Designing a minibinder against bacterial DOPA 4,5-dioxygenase

The target is a bacterial DOPA 4,5-dioxygenase: MNNQKTPVNIHDYYHAHVYFDQETLEFAKDLCIKAGDLFSLKVGRVHQKPIGPHPKWSCQITFSSNNFDQLIPWLEDNRQGLSVLVHGLTGDNLQDHTEYAYWLGSDVELSLAMFQP

The starting binder is: NKYTREELERMEREFIARQYREHYAPVAADEAVAGSRAGLDALFEFLSSLQEDFWERIYDQMQ

Predicted complex (target, then binder):
Amino acid sequence: MNNQKTPVNIHDYYHAHVYFDQETLEFAKDLCIKAGDLFSLKVGRVHQKPIGPHPKWSCQITFSSNNFDQLIPWLEDNRQGLSVLVHGLTGDNLQDHTEYAYWLGSDVELSLAMFQP
Amino acid sequence: NKYTREELERMEREFIARQYREHYAPVAADEAVAGSRAGLDALFEFLSSLQEDFWERIYDQMQ
């Protein structure tokens, strides 16, 4: 049994980061576009390089507590094998990417040194 | 390592503050309902795009 935290809707605003690689790039792009269109959400750029704490290629979706109960199950049902990080936006980068972070699929080891003292 | 954690945090904060002041604050002041749900949604979408811009720039500078 997986010991990962279960997503809980306790924040007002979130990011979801869909991780992918060259072989899954087109699928990940389409997944994020569909999510944005279906739920009227802001979809970020498709990054084909590490950025910030994200050690793999990624694309982010910005959403609110109003979207949580629809988006998260939809992502779980449609992500297939891709990992998705879901985290709160509280103004504290370290806490947002640790205590307030949830995983759909497998964990990805984030590059968090930049957020630590 | 080109930048320390403190330098990155300051650079991010300064970049976001400048972009917010130049591009978002005039629009937010015109919205009579600053702090409304729609206003907050727009603010977080804007801040999310700024953070994305910042981290992409830092990655490019580190290459």

However plausible they look, all structures and binding effects here are computed predictions, not measurements.

In trial 1, the binder mutations R37D+E52Q+D60P appear to impair predicted binding severely. In the starting design, R37 hydrogen bonds to target S64, E52 to target R45 and H47, and both E52 and D60 form salt bridges, with target R45 and K49 respectively. The variant cannot be placed reliably on the target. Losing the acids and putting a proline into helix 2 could both contribute.

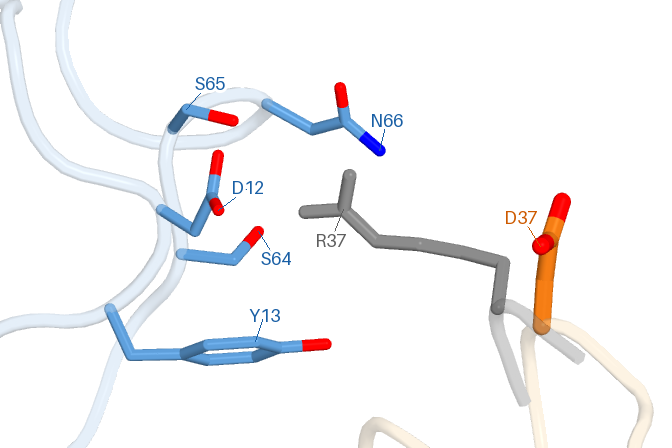
R37D laid onto the earlier pose, with the old side chain in gray, the new one in orange, and target residues including Y13, S64 and S65 in blue. Here and below, any dashes link polar atoms that lie close in one sampled model; the discussion ignores those that don't recur across predictions.

In the E9F+R37S+D60Y variant of trial 2, the predicted interaction is greatly weakened, and its geometry is uncertain. Binder E9 has no stable contact to lose. Serine is probably too short to replace the hydrogen bond from R37 to target S64, and tyrosine lacks the charge that pairs D60 with target K49.

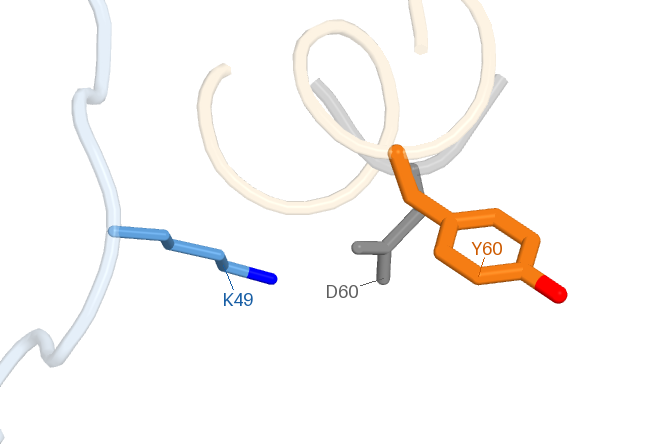
D60Y laid onto the earlier pose, beside target K49.

The predicted effect of F44I+W55F+Y59H, trial 3, is roughly neutral, so the starting design remains the current lead. The smaller I44 keeps target Y13 but loses L89. F55 retains the tryptophan's partners and adds target I51 and P53, while H59 adds a hydrogen bond to the backbone of target P50. Gains and losses may be cancelling out.

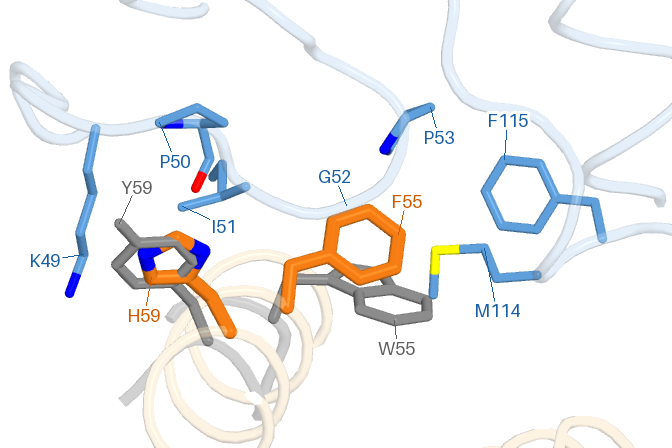
W55F and Y59H with target K49 through P53, M114 and F115.

In trial 4, L40F+S48T+E52A appears to reduce modelled binding sharply, leaving no dependable bound structure. In the current lead, L40 rests on target Y13, and S48 hydrogen bonds to target H15 and T62. Extra bulk may fit poorly at either position, and alanine cannot reproduce the polar bonds from E52 to target R45 and H47.

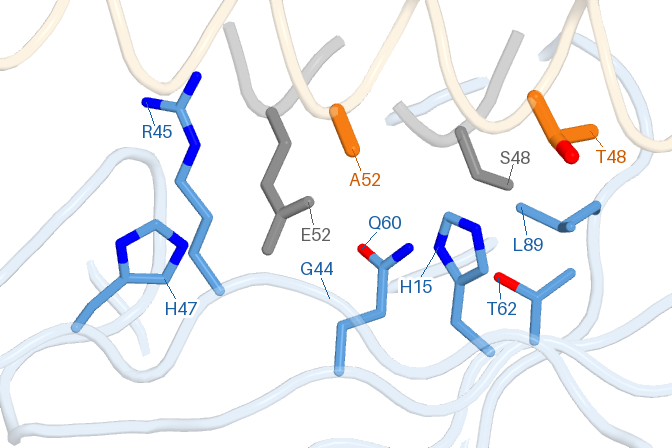
S48T and E52A among target residues including H15, R45, H47 and T62.

In the Y20R+W55F variant of trial 5, the predicted interaction is strengthened, and this becomes the current lead. Neither residue at binder position 20 touches the target consistently here. As in trial 3, F55 adds target I51 and P53 to the existing G52, M114 and F115 contacts. Binder Y59 also reaches target I51, and binder Q51 hydrogen bonds to target N93. The smaller ring plausibly fits the target loop better, though Y20R may share the credit.

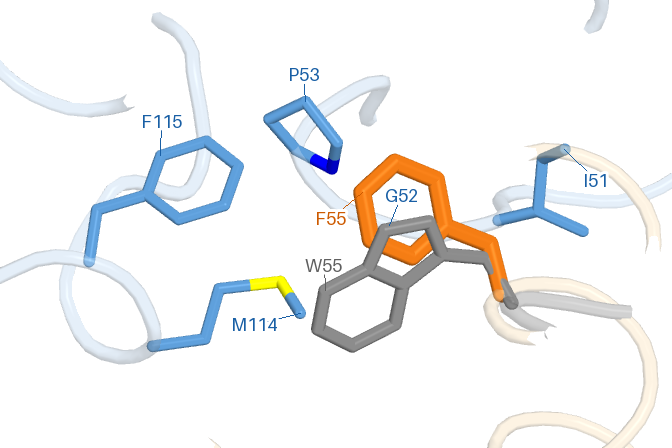
W55F with target I51, G52, P53, M114 and F115.

The computed effect of R5E+R37Q+E52D, trial 6, is strongly negative. In the current lead, R5 lies against target A113, R37 hydrogen bonds to target S64 and S65, and E52 bonds to target H47 and the R45 backbone. Aspartate keeps the charge but may fall short of those partners. With no trustworthy placement and both arginines also replaced, the cause stays open.

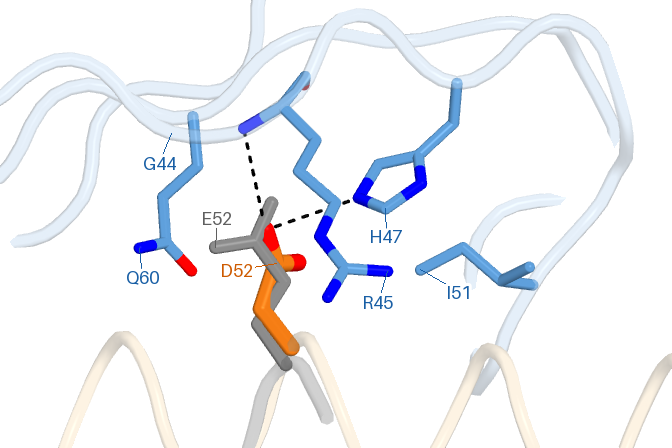
E52D with target G44, R45, H47, I51 and Q60.

In trial 7, I16F+D53S appears to improve predicted binding greatly, and both mutations are carried forward. Binder I16 has no lasting contact, whereas F16 reaches from helix 1 to target M114 and F115. S53 swaps a salt bridge to target R45 for a hydrogen bond, while binder E52 regains its salt bridge to that arginine. Binder Y24 also settles against target T90 and G91, although binder F55 leaves M114. Covering a hydrophobic patch with an aromatic ring is an attractive explanation, but neither mutation is tested alone.

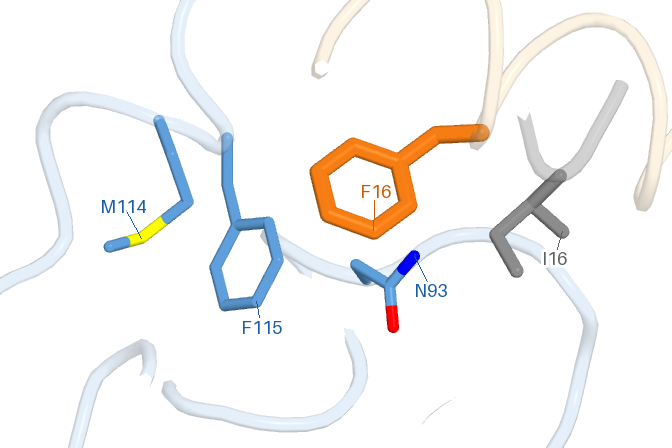
I16F near target N93, M114 and F115, with the old binder laid onto the new pose.

In the E12Q+F44I+Y59H variant of trial 8, the modelled interaction is much weaker, and no clear docking emerges. In the current lead, E12 touches target M114, F44 spans target Y13 and L89, and Y59 lies along target K49, P50 and I51. F44I and Y59H are tolerated in trial 3, so their cost may depend on the surrounding sequence or be masked there by W55F.

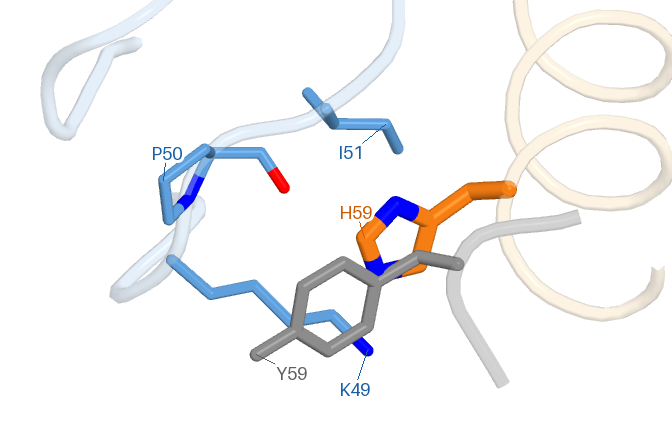
Y59H with target K49, P50 and I51.

The predicted effect of Y24E+S48M, trial 9, is heavily negative. E24 gives up the tyrosine's packing on target T90 and G91. M48 touches target L89 but has no hydroxyl to bond with target H15 and T62. The binder shifts, and its F16 moves from target M114 and F115 to L89, suggesting that one or both original residues help hold it in register.

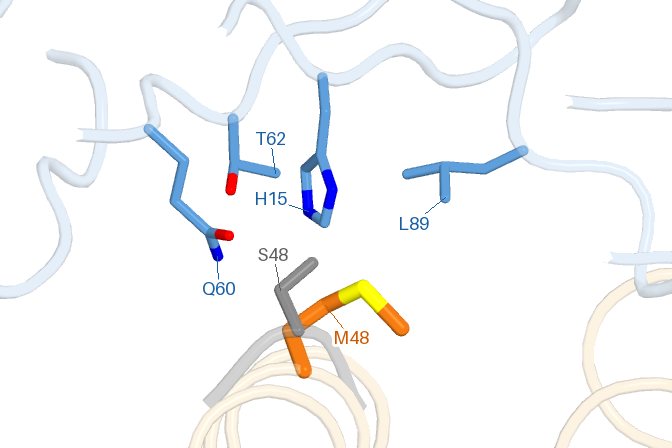
S48M with target H15, Q60, T62 and L89.

In trial 10, T4S+E12Q+R57F appears to improve computed binding, and the variant becomes the current lead. Binder positions 4 and 57 have no persistent target contact before or after, Q12 only grazes target M114 where E12 packs against it, and binder R37 loses its hydrogen bond to target S64. These contacts do not explain the gain. The result does make E12Q a less likely culprit in trial 8.

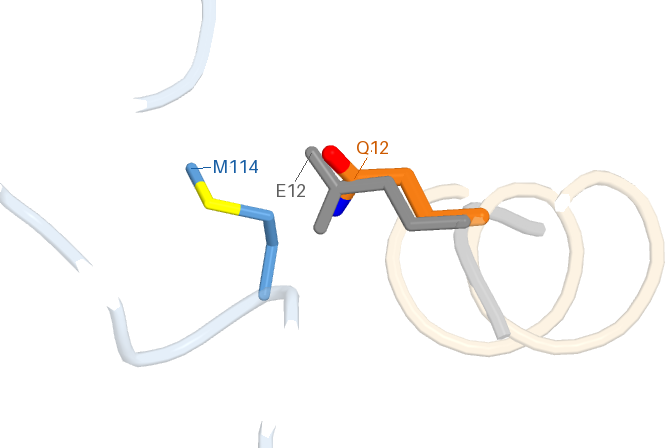
E12Q beside target M114.

In the F16W+R37Y variant of trial 11, the predicted interaction is drastically weakened. The current lead has F16 on target M114 and F115, and R37 now hydrogen bonding to target Y13. Tryptophan may be too large for that patch, or a rigid tyrosine may substitute badly for a flexible, charged arginine. The variant's position is too uncertain to tell.

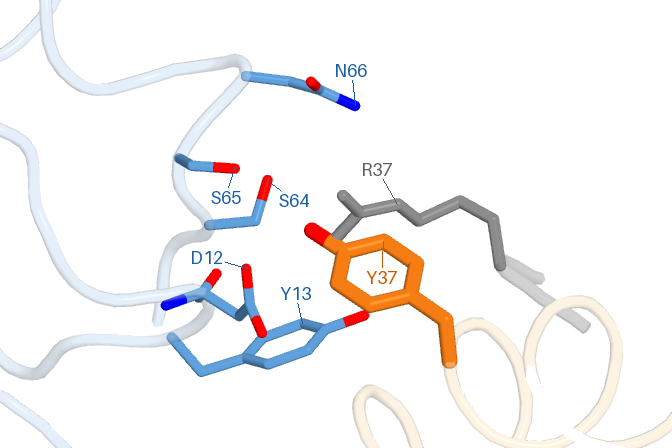
R37Y laid onto the earlier pose, near target D12, Y13, S64, S65 and N66.

The modelled effect of P26A+F46R+Y59H, trial 12, is negative. Binder positions 26 and 46 make no regular target contact in either design. H59 hydrogen bonds to the backbone of target P50 but loses the tyrosine's packing on that proline. Binder H23 picks up target T90 and G91, while binder Y24 loses L89 and T90 and binder S48 loses target T62. The new contacts apparently do not repay the old.

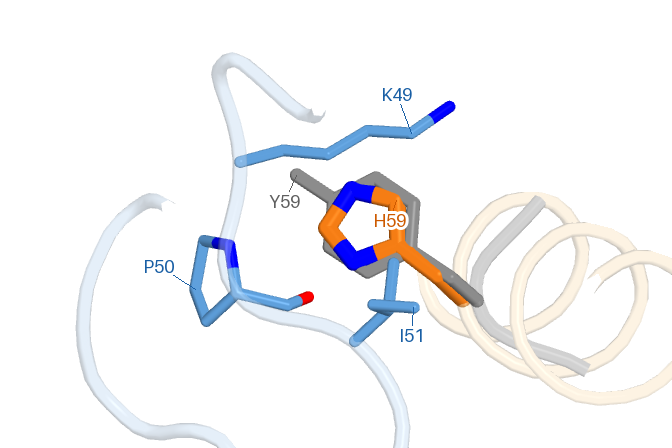
Y59H alongside target K49, P50 and I51.

In trial 13, G35L+Y59H+M62E appears to damage predicted binding badly. H59 keeps target K49 and I51 but loses P50, and binder positions 35 and 62 remain without steady partners. Binder F16 leaves target M114 and F115 for L89, which binder Y24 vacates. Replacing a glycine in the connecting loop might alter how the helices sit together, although the mutations cannot be separated.

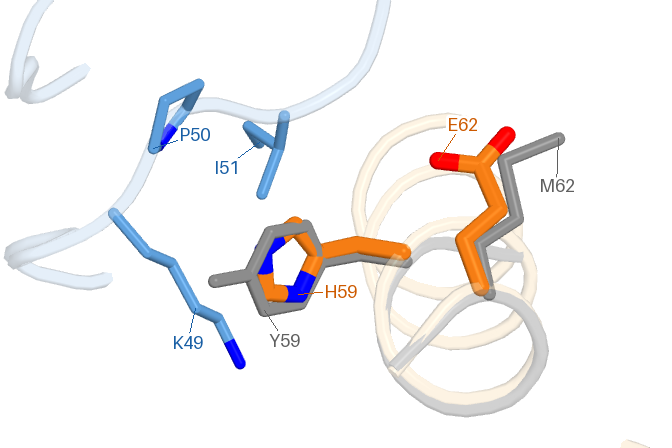
Y59H and M62E with target K49, P50 and I51.

In the R20L+S53E+F55W variant of trial 14, the computed interaction is far weaker. Binder R20, which by now touches target G91, loses that contact as leucine. E53 forms a salt bridge with target R45 in place of the serine's hydrogen bond. W55 drops target P53 and takes up M114, while binder F16 loses M114 and F115. The larger ring may compete with F16 for the same surface.

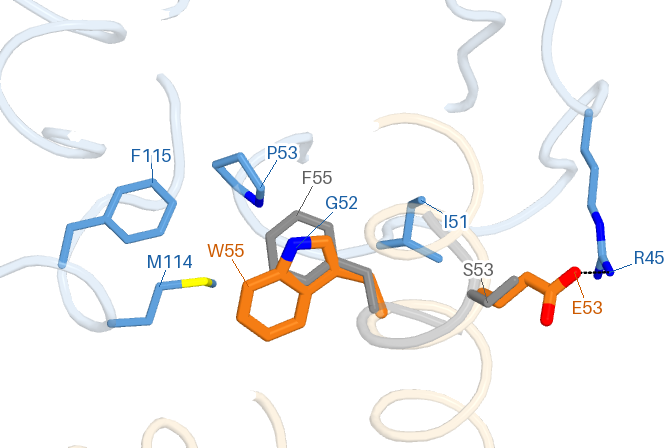
F55W and S53E with target R45, I51, G52, P53, M114 and F115.

The expected effect of Y24D+V33G, trial 15, is very negative. Binder Y24 covers target L89, T90 and G91, whereas D24 holds no contact, and neither does either residue at position 33. Binder F16 again loses its patch, and binder L40 leaves target Y13. Together with trial 9, this suggests that an acid is a poor replacement for the ring at 24, though both trials include another mutation.

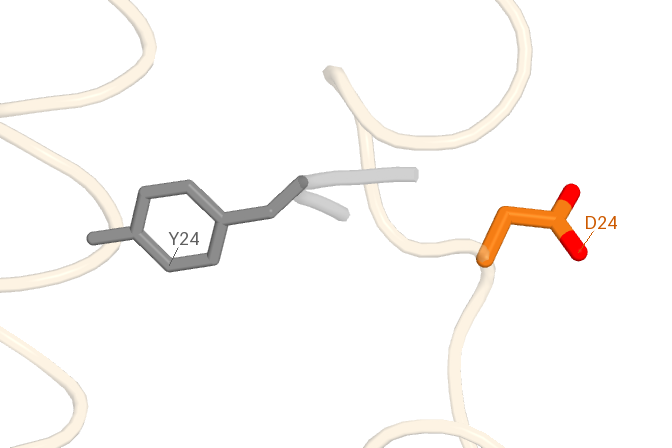
Y24D with the old binder laid onto the new pose and no target residue close enough to draw.

In trial 16, F44I+M62E appears to impair modelled binding severely. As in trial 3, I44 touches target Y13 but no longer reaches L89, and position 62 has no stable contact either way. Binder Y24 also loses target L89, and binder F16 loses target M114 and F115. The phenylalanine at 44 may help support the helix 1 contacts, but M62E accompanies similar losses in trial 13.

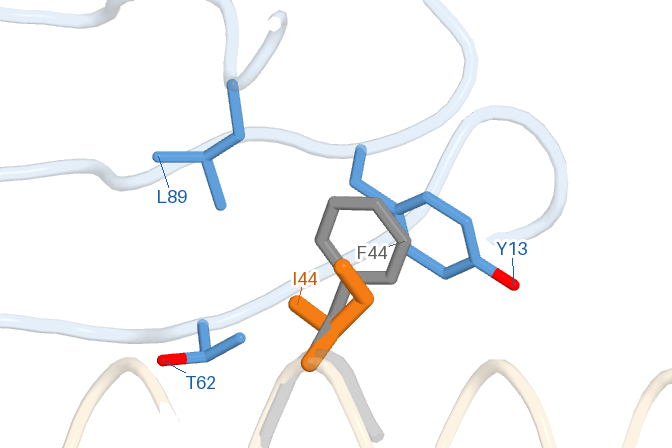
F44I with target Y13, T62 and L89.

In the K2A+F44I variant of trial 17, the predicted interaction is greatly weakened, with no reliable bound arrangement. Binder K2 has no steady partner on the target, so the likelier cause is losing the F44 ring that spans target Y13 and L89. That ring may matter more once binder Y24 also leans on this target loop, which it does not in trial 3.

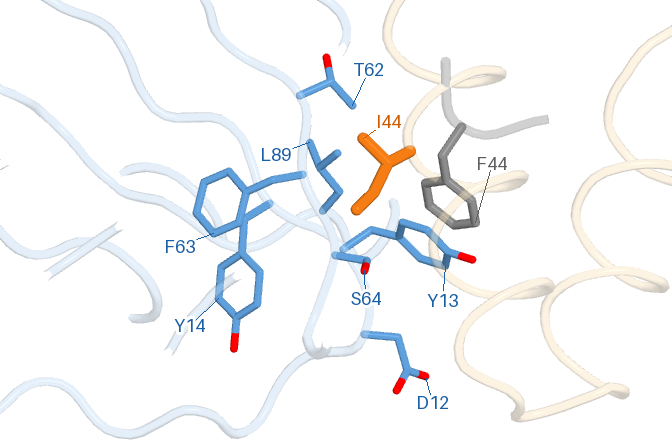
F44I laid onto the earlier pose, among target residues including Y13, T62 and L89.

The best design overall comes from trial 10. It carries T4S+E12Q+I16F+Y20R+D53S+W55F+R57F, has a confidently modelled interface, and is predicted to bind far better than the start. Its sequence is: NKYSREELERMQREFFARQRREHYAPVAADEAVAGSRAGLDALFEFLSSLQESFFEFIYDQMQ

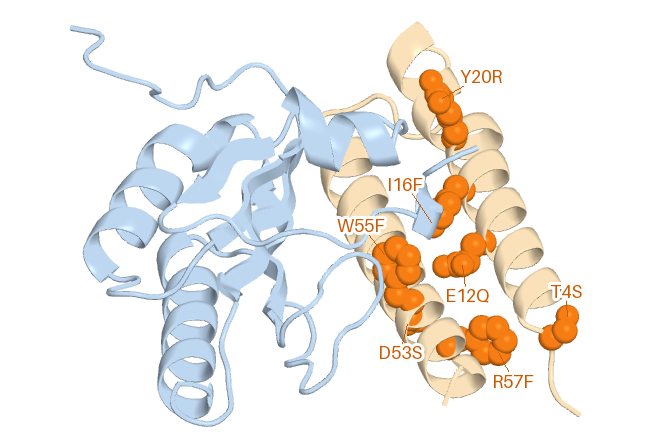
The final complex, with the target in pale blue, the binder in pale orange, and side chains that differ from the start as orange spheres.

The predictions favor a binder whose second helix has a polar center flanked by hydrophobic packing. At the center, a small hydroxyl at S48 bonds to target H15 and T62, and a full-length glutamate at E52 reaches target H47 and the R45 backbone. Binder S53 and E56 also engage R45. On one side, binder R37, L40, D41 and F44 gather around target Y13, with the F44 ring extending to target L89. On the other, binder F55 and Y59 cover the target loop from K49 to P53. On the first helix, the predictions favor phenylalanine at 16 against target M114 and F115, and tyrosine at 24 against target L89 through G91, with R20 alongside.

They disfavor tryptophan at binder positions 16 and 55, acids at 24, larger residues at 48, shortening or neutralizing E52, and replacing R37. Isoleucine at 44 and histidine at 59 are tolerated only in an early combination with W55F. Because every trial combines mutations, these preferences are inferences, but a recurring warning sign is F16 leaving its hydrophobic patch, even when new polar bonds form elsewhere.